Side-chain changes in a nanobody designed against aminoalkylphosphonic acid N-acetyltransferase

The target was a bacterial aminoalkylphosphonic acid N-acetyltransferase.

Target sequence: MSIQDGSIVVRAAGRDDVAAVAALIVMGAAAGAPDRAGAEAEARHPAYAEAYERLARSEANHLFVAEKAGRVIGTYQLTILPGIAQRGRTRGKIESVHVDPDLRSSGIGAQMMRHAVDTARGLGVGLLELTSDKRRGAAHRFYERLGFARSHEGFKMVLD

Starting nanobody, numbered sequentially along the chain: EVQLVESGGGQVETGGSLRLSCQASGSTFDKYSMAWFRQRPGKEREFVATIQPDSTTDTYGSSVKGRFTISRDNAKSTVYLQMNSLKPEDTAVYYCYAINEKEISWGQGTQVTVSS

Modelled complex:
């Protein structure tokens, strides 16, 4: 039994996936999110392709897509974080988890997150972390069911 | 793309030992992190052990730590799992797993059955 059961494949993203990934992220924005056509138009902005090229040169950053029948329907990013604490225990951080809005509640998120945990384990990660908007209670319960503990507070500072 | 073929599974009595092998082909083996996962009857797949490209950084799942040892031979493109002090709860299909910056691959699995 693999994570590819049921015709969904989770795989590393390539350059040609960037527009689809950006569109998913844009459609998932908390407020003022455009419809699909608007998100796809925004996803063509060259900044997204430029960001991908920086991400692709990093050995610590892994961008993944979930694909069904040739269509990108989900995405997440995994970052590997070496550190000194706990005798050098390697950490990992999951970010930018998005599923096509029309396909939510069909188990895609769970499949992507299982892939993320397996991937992190294979890369030697001993502690995996993520953050979620304080107001997304269903997502919080989902992550707790997967084994994440709500043990810390998140703080953000805008610097631009 | 790397292809992974596991071998060495079989039946063994409680307290016994087995050594699993996973032969990789088709790519630069020395850049992959290699791992073993297993799926016990009626359970979800679980992590067993991983070894990094340096051949010395290894970690283990809590249920196997102290009993199993992962190792690799980069010259032979092979990863091994030495399983000692086997228990009936170690009965599972064991899968080889490889990852580098661009690719994840799974083997087909090999059955290990530990009898009472």
């Amino acid at each position: 039994m693999s994570i590819q059961d049921g015709s969904i494949v989770v795989r590393a993203a390539g350059r040609d996936d960037v527009a689809a990934v950006a569109a998913l992220i844009v459609m998932g924005a908390a407020a003022g999110a455009p419809d699909r056509a608007g998100a796809e138009a925004e996803a063509r902005h060259p900044a997204y392709a430029e960001a991908y090229e920086r991400l692709a040169r990093s050995e610590a950053n892994h961008l993944f897509v979930a694909e069904k029948a040739g269509r990108v329907i989900g995405t997440y990013q995994l970052t590997i974080l070496p550190g000194i604490a706990q005798r050098g225990r390697t950490r990992g951080k999951i970010e930018s988890v998005h599923v096509d809005p029309d396909l939510r509640s069909s188990g895609i998120g769970a499949q992507m997150m299982r892939h993320a945990v397996d991937t992190a384990r294979g890369l030697g990660v001993g502690l995996l972390e993520l953050t979620s908007d304080k107001r997304r209670g269903a997502a919080h319960r989902f992550y707790e069911r997967l084994g994440f503990a709500r043990s810390h507070e998140g703080f953000k500072m805008v610097l631009d | 793309e790397v292809q992974l073929v596991e071998s060495g599974g079989g039946q063994v009595e409680t307290g016994g030992s087995l050594r699993l092998s996973c032969q990789a082909s088709g790519s630069t083996f020395d850049k992959y992190s290699m791992a073993w996962f297993r799926q016990r009857p009626g359970k979800e797949r679980e992590f067993v052990a991983t070894i990094q490209p340096d051949s010395t950084t290894d970690t283990y799942g809590s249920s196997v730590k102290g009993r199993f040892t992962i190792s690799r031979d980069n010259a032979k493109s092979t990863v091994y799992l030495q399983m000692n002090s086997l228990k009936p709860e170690d009965t599972a299909v064991y899968y080889c797993y490889a990852i580098n910056e661009k690719e994840i691959s799974w083997g087909q699995g090999t059955q290990v059955t530990v009898s009472s």

All structures and binding effects described here were computed, and none was measured in an experiment.

The first design combined Gln52Leu in the binder's CDR2 with Lys102Val in CDR3. Gln52 had grazed target Gly122, Leu123 and Gly124, and Lys102 had grazed target Ala12 and Ala56. Predicted affinity fell relative to the starting design, which remained the incumbent, or best design so far. The variant could not be placed reliably on the target, and neither change could be blamed individually.

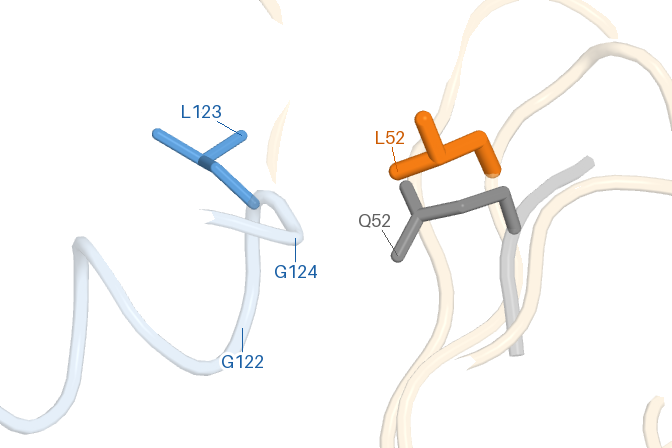
Gln52Leu beside target Gly122, Leu123 and Gly124, with the old side chain in gray, the new one in orange and target residues in blue. Here and below, any dashes link polar atoms that lie close in one sampled model; a bond that most other predictions lack is treated as absent in the text.

The next design paired Tyr97Phe with Ile104Gln in CDR3. Tyr97 had rested on target Gly122, and Ile104 on target Phe64. The modelled interaction gained strength over the incumbent, and both changes were kept. Phe97 still lay against Gly122, while Gln104 hydrogen-bonded to target His115 and Thr119 and leaned on the histidine. Pairing an amide with these polar helix residues was a plausible source of the gain, although neither change was tested alone.

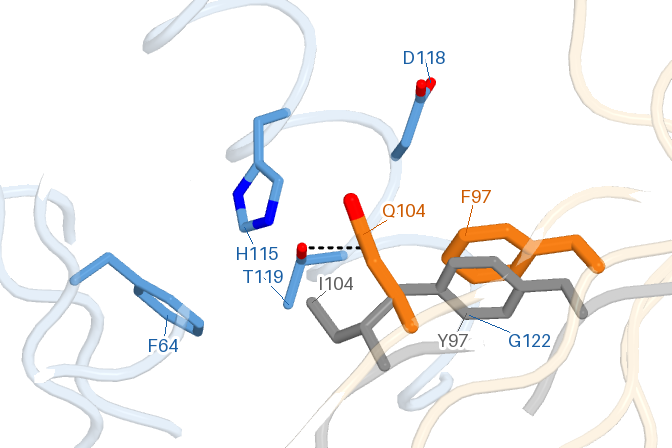
Ile104Gln and Tyr97Phe with target Phe64, His115, Asp118, Thr119 and Gly122.

Gln52Leu was then made by itself. In the incumbent, binder Gln52 formed a hydrogen bond to the backbone of target Gly122. Taken alone, this variant was predicted to bind about as tightly as the incumbent, and it was not adopted. Leucine only brushed target Gly122, Leu123 and Gly124, which suggested that the hydrogen bond offered little net benefit in this background.

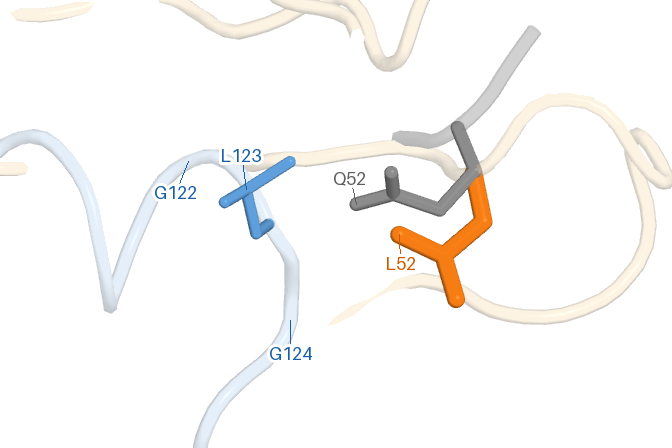
Gln52Leu with target Gly122, Leu123 and Gly124.

Lys102Leu replaced a CDR3 lysine in marginal contact with target Ala12. Predicted affinity was diminished versus the incumbent, so lysine stayed. No dependable binding arrangement emerged, and the faint original contact did not explain the loss. The result did cast suspicion on Lys102Val in the first design.

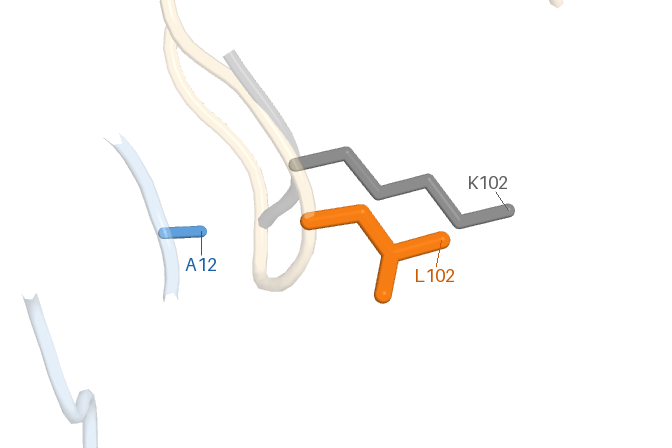
Lys102Leu near target Ala12.

Thr50Ser removed a methyl group from a CDR2 residue that hydrogen-bonded to the backbone of target Gly122. Computed binding improved, and the change was carried forward. Ser50 bonded instead to the backbone of target Arg121 and sat against Gly122. Binder Gln52 also gained contact with target Leu123, and binder Thr59 with target Gly124. The smaller side chain probably let CDR2 settle closer to the end of the target helix while keeping a hydroxyl for its backbone.

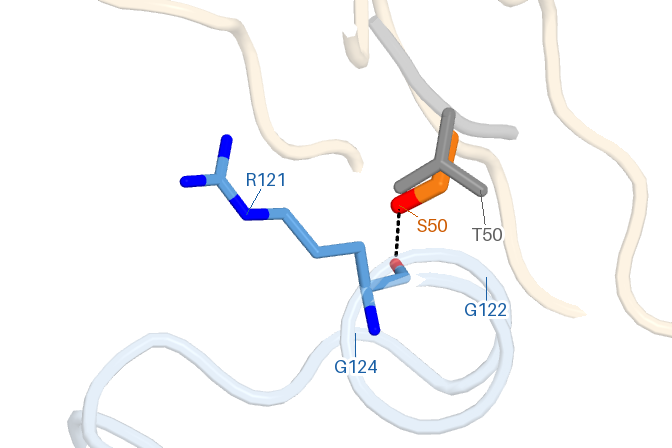
Thr50Ser with target Arg121, Gly122 and Gly124.

Ser33Ala removed the hydroxyl from a CDR1 residue lying against target Leu123. Predicted affinity fell sharply relative to the incumbent, and serine was retained. The variant had no well-defined position on the target. The hydroxyl may have helped organize the binder's loops, but the contacts did not establish this.

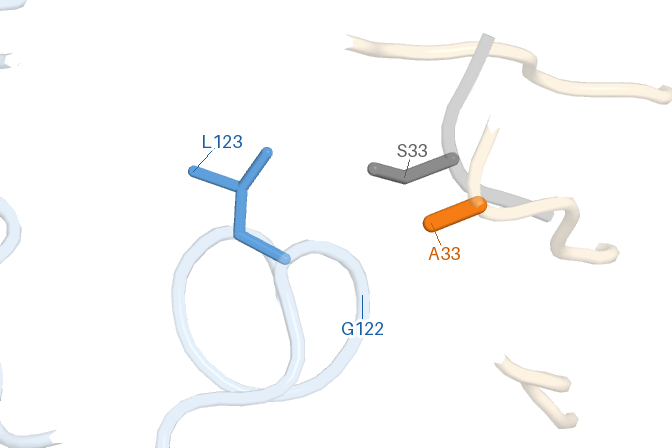
Ser33Ala beside target Gly122 and Leu123.

Ser50Asp and Thr59Gln were introduced together in CDR2. Ser50 had bonded to the backbone of target Arg121 and touched Gly122, while Thr59 had rested on target Gly124. The modelled interaction lost much strength against the incumbent, and both changes were dropped. No reliable complex was obtained. A carboxylate would probably sit poorly among the carbonyl oxygens at a helix end, but its effect could not be separated from that of the glutamine.

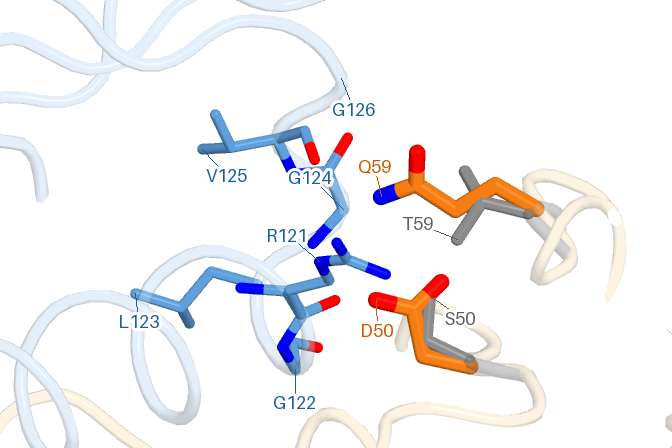
Ser50Asp and Thr59Gln laid onto the earlier design's pose, with target Arg121 through Gly126.

Thr59Ile put a larger, nonpolar side chain at the CDR2 position touching target Gly124. On its own, this variant was expected to bind far less tightly than the incumbent, and it was set aside. Ile59 reached target Arg121 as well as Gly124, and binder Glu101 and Trp106 met target Glu59 and Ile3, respectively. However, binder Phe97 left target Gly122, and target Thr119 lost its contact with binder Ile99 and its hydrogen bond with Gln104. The binder appeared to have shifted, trading central contacts for less useful peripheral ones.

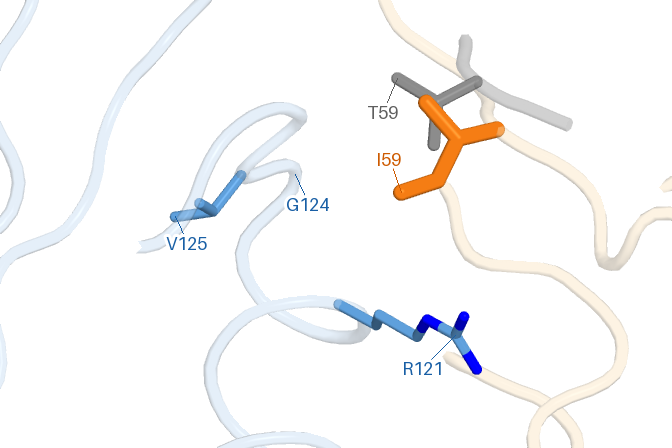
Thr59Ile with target Arg121, Gly124 and Val125.

Ser33Asp placed a negative charge where the CDR1 serine met target Leu123. Predicted affinity was greatly diminished, and the incumbent stood. The variant could not be positioned with confidence. A likely reason was the cost of stripping water from a carboxylate next to a nonpolar leucine.

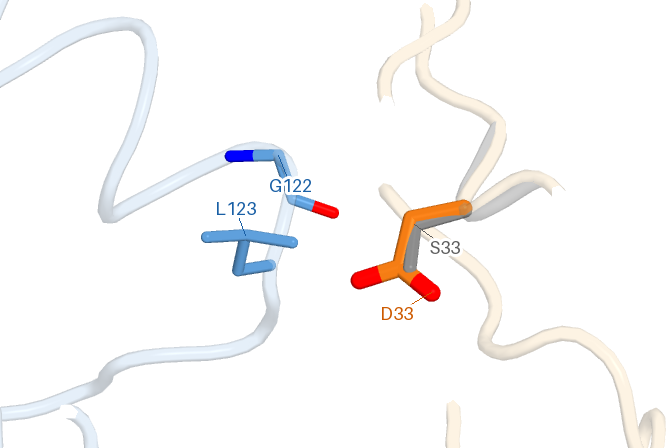
Ser33Asp laid onto the earlier design's pose, with target Gly122 and Leu123.

Ile99Val shortened a CDR3 side chain that lay against target Thr119 and Leu123. Modelled binding improved, and this design became the incumbent. Val99 kept both contacts and added target Gly122, while binder Phe97 gained contact with target Asp118. Removing one carbon probably allowed a closer fit to the helix while preserving a branched, nonpolar surface.

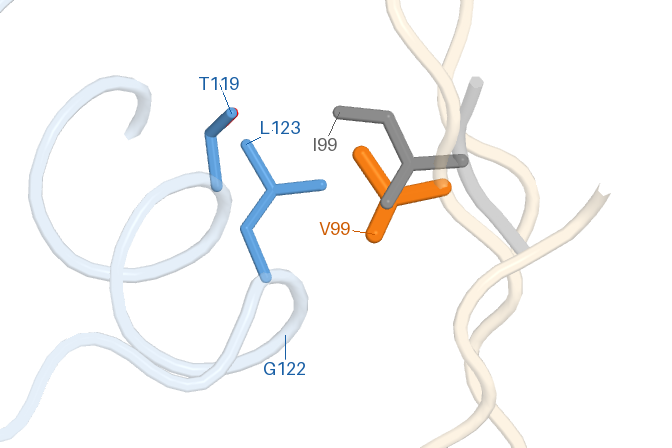
Ile99Val with target Thr119, Gly122 and Leu123.

Lys102Tyr substituted an aromatic ring for the CDR3 lysine that skimmed target Ala12. Predicted affinity fell steeply relative to the incumbent, and the change was discarded. Tyrosine made the same faint contact, leaving the loss unexplained. Since every design lacking this lysine had fared worse, its charge or its influence on loop shape may have mattered.

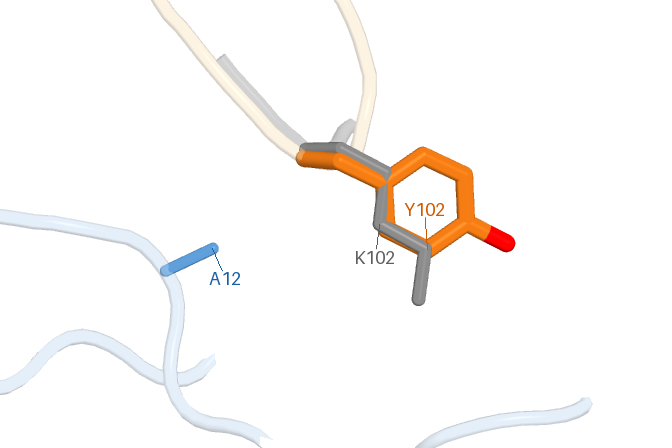
Lys102Tyr near target Ala12.

Val99Met lengthened the CDR3 residue seated on target Thr119, Gly122 and Leu123. The computed interaction was far weaker than the incumbent's, so valine remained. No trustworthy placement was found. Together with the advantage of valine over isoleucine, this suggested a space too shallow for a long side chain.

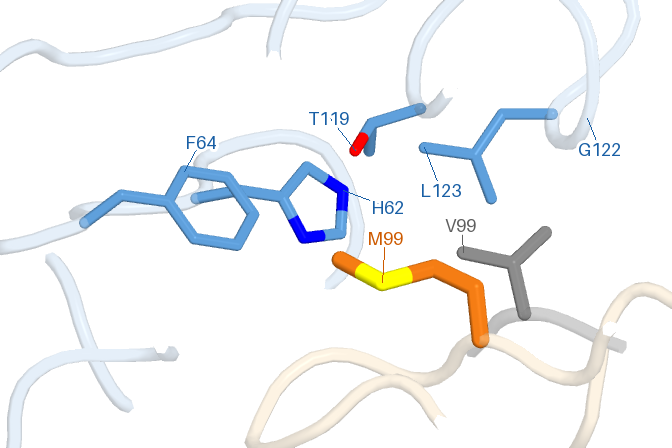
Val99Met with target His62, Phe64, Thr119, Gly122 and Leu123.

Glu101Lys reversed the charge of a CDR3 residue that had only grazed target Ala12, Glu59 and His62. With this change alone, the design was predicted to bind far more tightly than the incumbent, which it replaced. Lys101 hydrogen-bonded to the backbone of target Leu55, Ala56, Ser58 and Asn61, and lay against Ala56, Ser58 and His62. Its ammonium group probably capped the carbonyls exposed where this second helix turned into a loop. Glutamate could not donate such bonds and may also have been repelled by target Glu59.

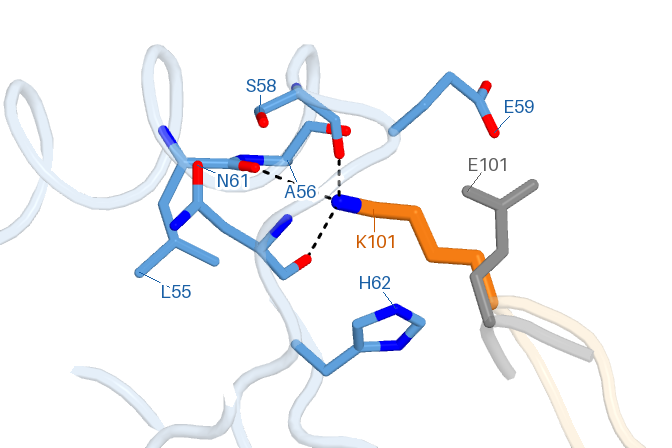
Glu101Lys with target Leu55, Ala56, Ser58, Glu59, Asn61 and His62.

Gln52Phe replaced the CDR2 glutamine that bonded to the backbone of target Gly122 and leaned on Leu123. Predicted affinity was diminished versus the incumbent, and glutamine was kept. Phe52 made only glancing contact with target Leu123 and Gly124. Because leucine had been tolerated in an earlier background, poor fit of the rigid ring may have mattered more than the missing hydrogen bond.

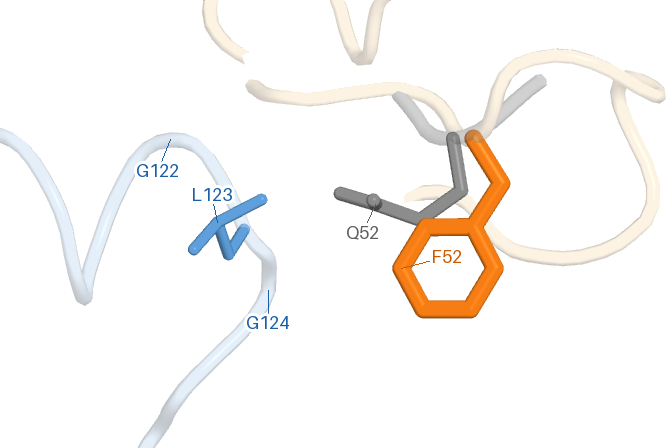
Gln52Phe with target Gly122, Leu123 and Gly124.

Phe97Gly removed the CDR3 ring that covered target Asp118, Thr119 and Gly122. Modelled binding was severely impaired, and the incumbent was unchanged. Gly97 made no consistent target contact, binder Val99 lost target Gly122, and binder Trp106 lost target Asp118. The ring therefore seemed both to fill the space over the target glycine and to support its own neighbours.

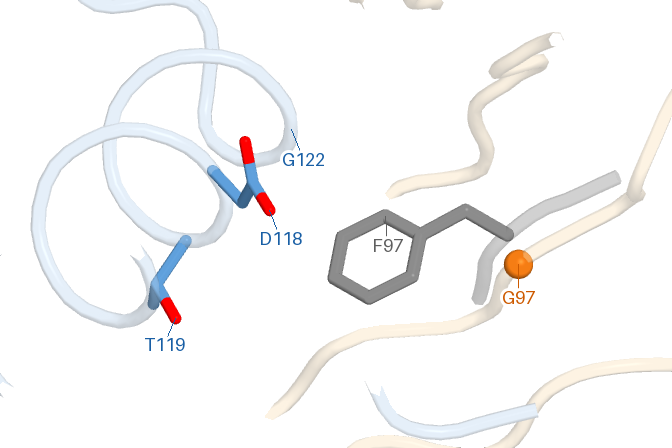
Phe97Gly with target Asp118, Thr119 and Gly122.

Ser33Thr added a methyl group to the CDR1 serine touching target Leu123. Predicted affinity fell far below the incumbent's, and serine again stayed. Thr33 still met Leu123, but binder Gln52 moved its hydrogen bond from the backbone of target Gly122 to that of Leu123 and no longer nestled against that leucine. Binder Phe97 also lost target Asp118. Even this small addition apparently disturbed a close fit.

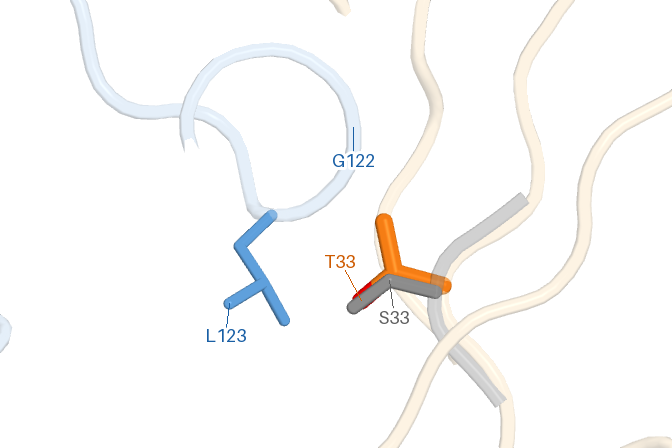
Ser33Thr beside target Gly122 and Leu123.

Phe97Asn exchanged the CDR3 ring over target Asp118, Thr119 and Gly122 for a short amide. The computed interaction lost strength against the incumbent, and phenylalanine was retained. Asn97 found no stable partner on the target, and binder Val99, Gln104 and Trp106 lost their packing against target Gly122, His115 and Asp118, respectively. As with glycine, the likely cause was missing bulk at the centre of the interface.

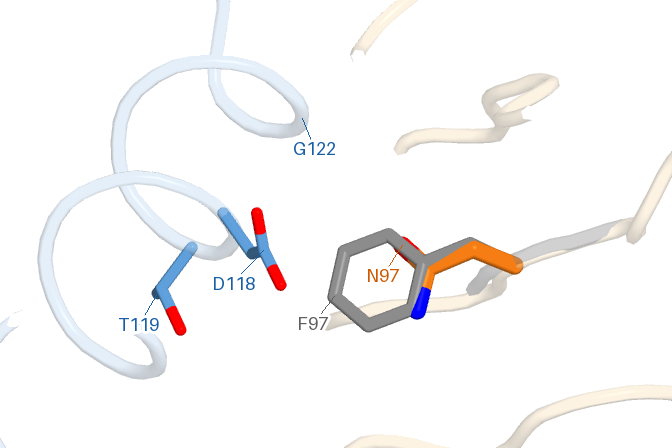
Phe97Asn with target Asp118, Thr119 and Gly122.

Ser50Arg put a long, positive side chain in place of the CDR2 serine that bonded to the backbone of target Arg121 and touched Gly122. Taken alone, the variant was expected to bind far less tightly than the incumbent, and it was not kept. Arg50 bonded to the backbone of target Gly122 and Leu123 and lay across both and Gly124. Binder Ser33 gained a bond to the Gly122 backbone, and binder Phe37 met target Arg121. Yet binder Ser33 and Gln52 both lost their packing against Leu123, and Gln52 lost its bond to Gly122. The new contacts probably could not compensate for crowding these neighbours.

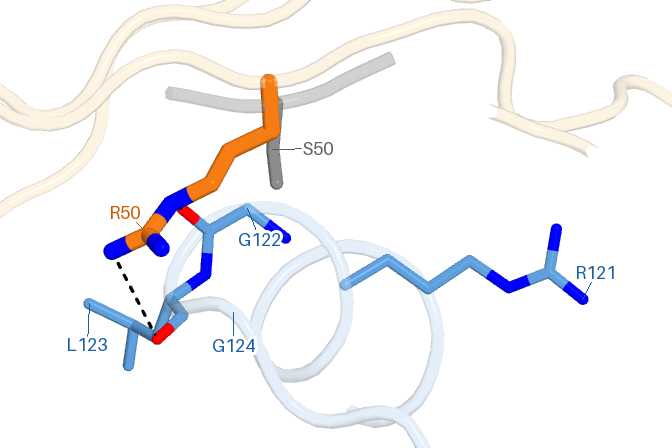
Ser50Arg with target Arg121, Gly122, Leu123 and Gly124.

The best design overall carried Thr50Ser, Tyr97Phe, Ile99Val, Glu101Lys and Ile104Gln. It was predicted to bind far better than the starting nanobody, and its interface was modelled with confidence.

Final sequence: EVQLVESGGGQVETGGSLRLSCQASGSTFDKYSMAWFRQRPGKEREFVASIQPDSTTDTYGSSVKGRFTISRDNAKSTVYLQMNSLKPEDTAVYYCFAVNKKEQSWGQGTQVTVSS

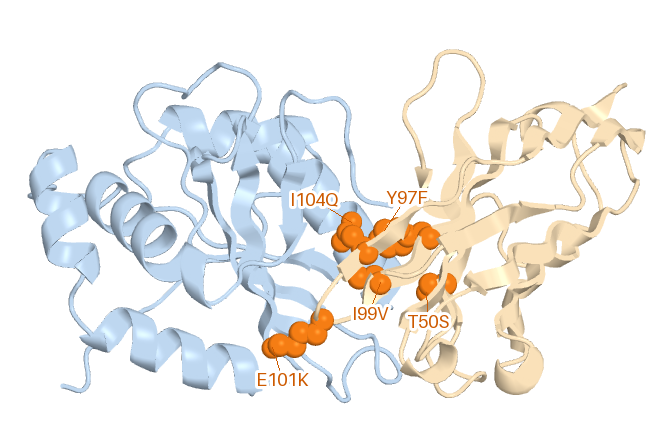
The whole final complex, with the target in pale blue, the binder in pale orange and side chains that differ from the start as orange spheres.

The predictions favored a binder that fitted closely around the end of the target helix, from His115 to Leu123, and the adjoining Gly124. In the binder, this meant an aromatic ring at position 97, a compact nonpolar residue at 99 and small hydroxyl-bearing serines at 33 and 50. Gln52 and Gln104 supplied hydrogen bonds, though the benefit of Gln104 was never isolated, and Thr59 covered target Gly124. The largest predicted gain came from a lysine at 101 donating hydrogen bonds to the target backbone between Leu55 and Asn61. In the unchanged framework, Arg45 formed a salt bridge with target Asp118, Phe37 and Trp106 lay against that aspartate, and Phe47 rested on target Arg121.

The predictions disfavored small replacements for the binder's ring at 97, added bulk at 50 or 99, phenylalanine at 52, isoleucine at 59, and the pairing of Asp50 with Gln59. They also disfavored every replacement tried for Ser33 and for Lys102, despite that lysine's slight contact. Additional contacts were favored only when the central fit against the helix remained intact.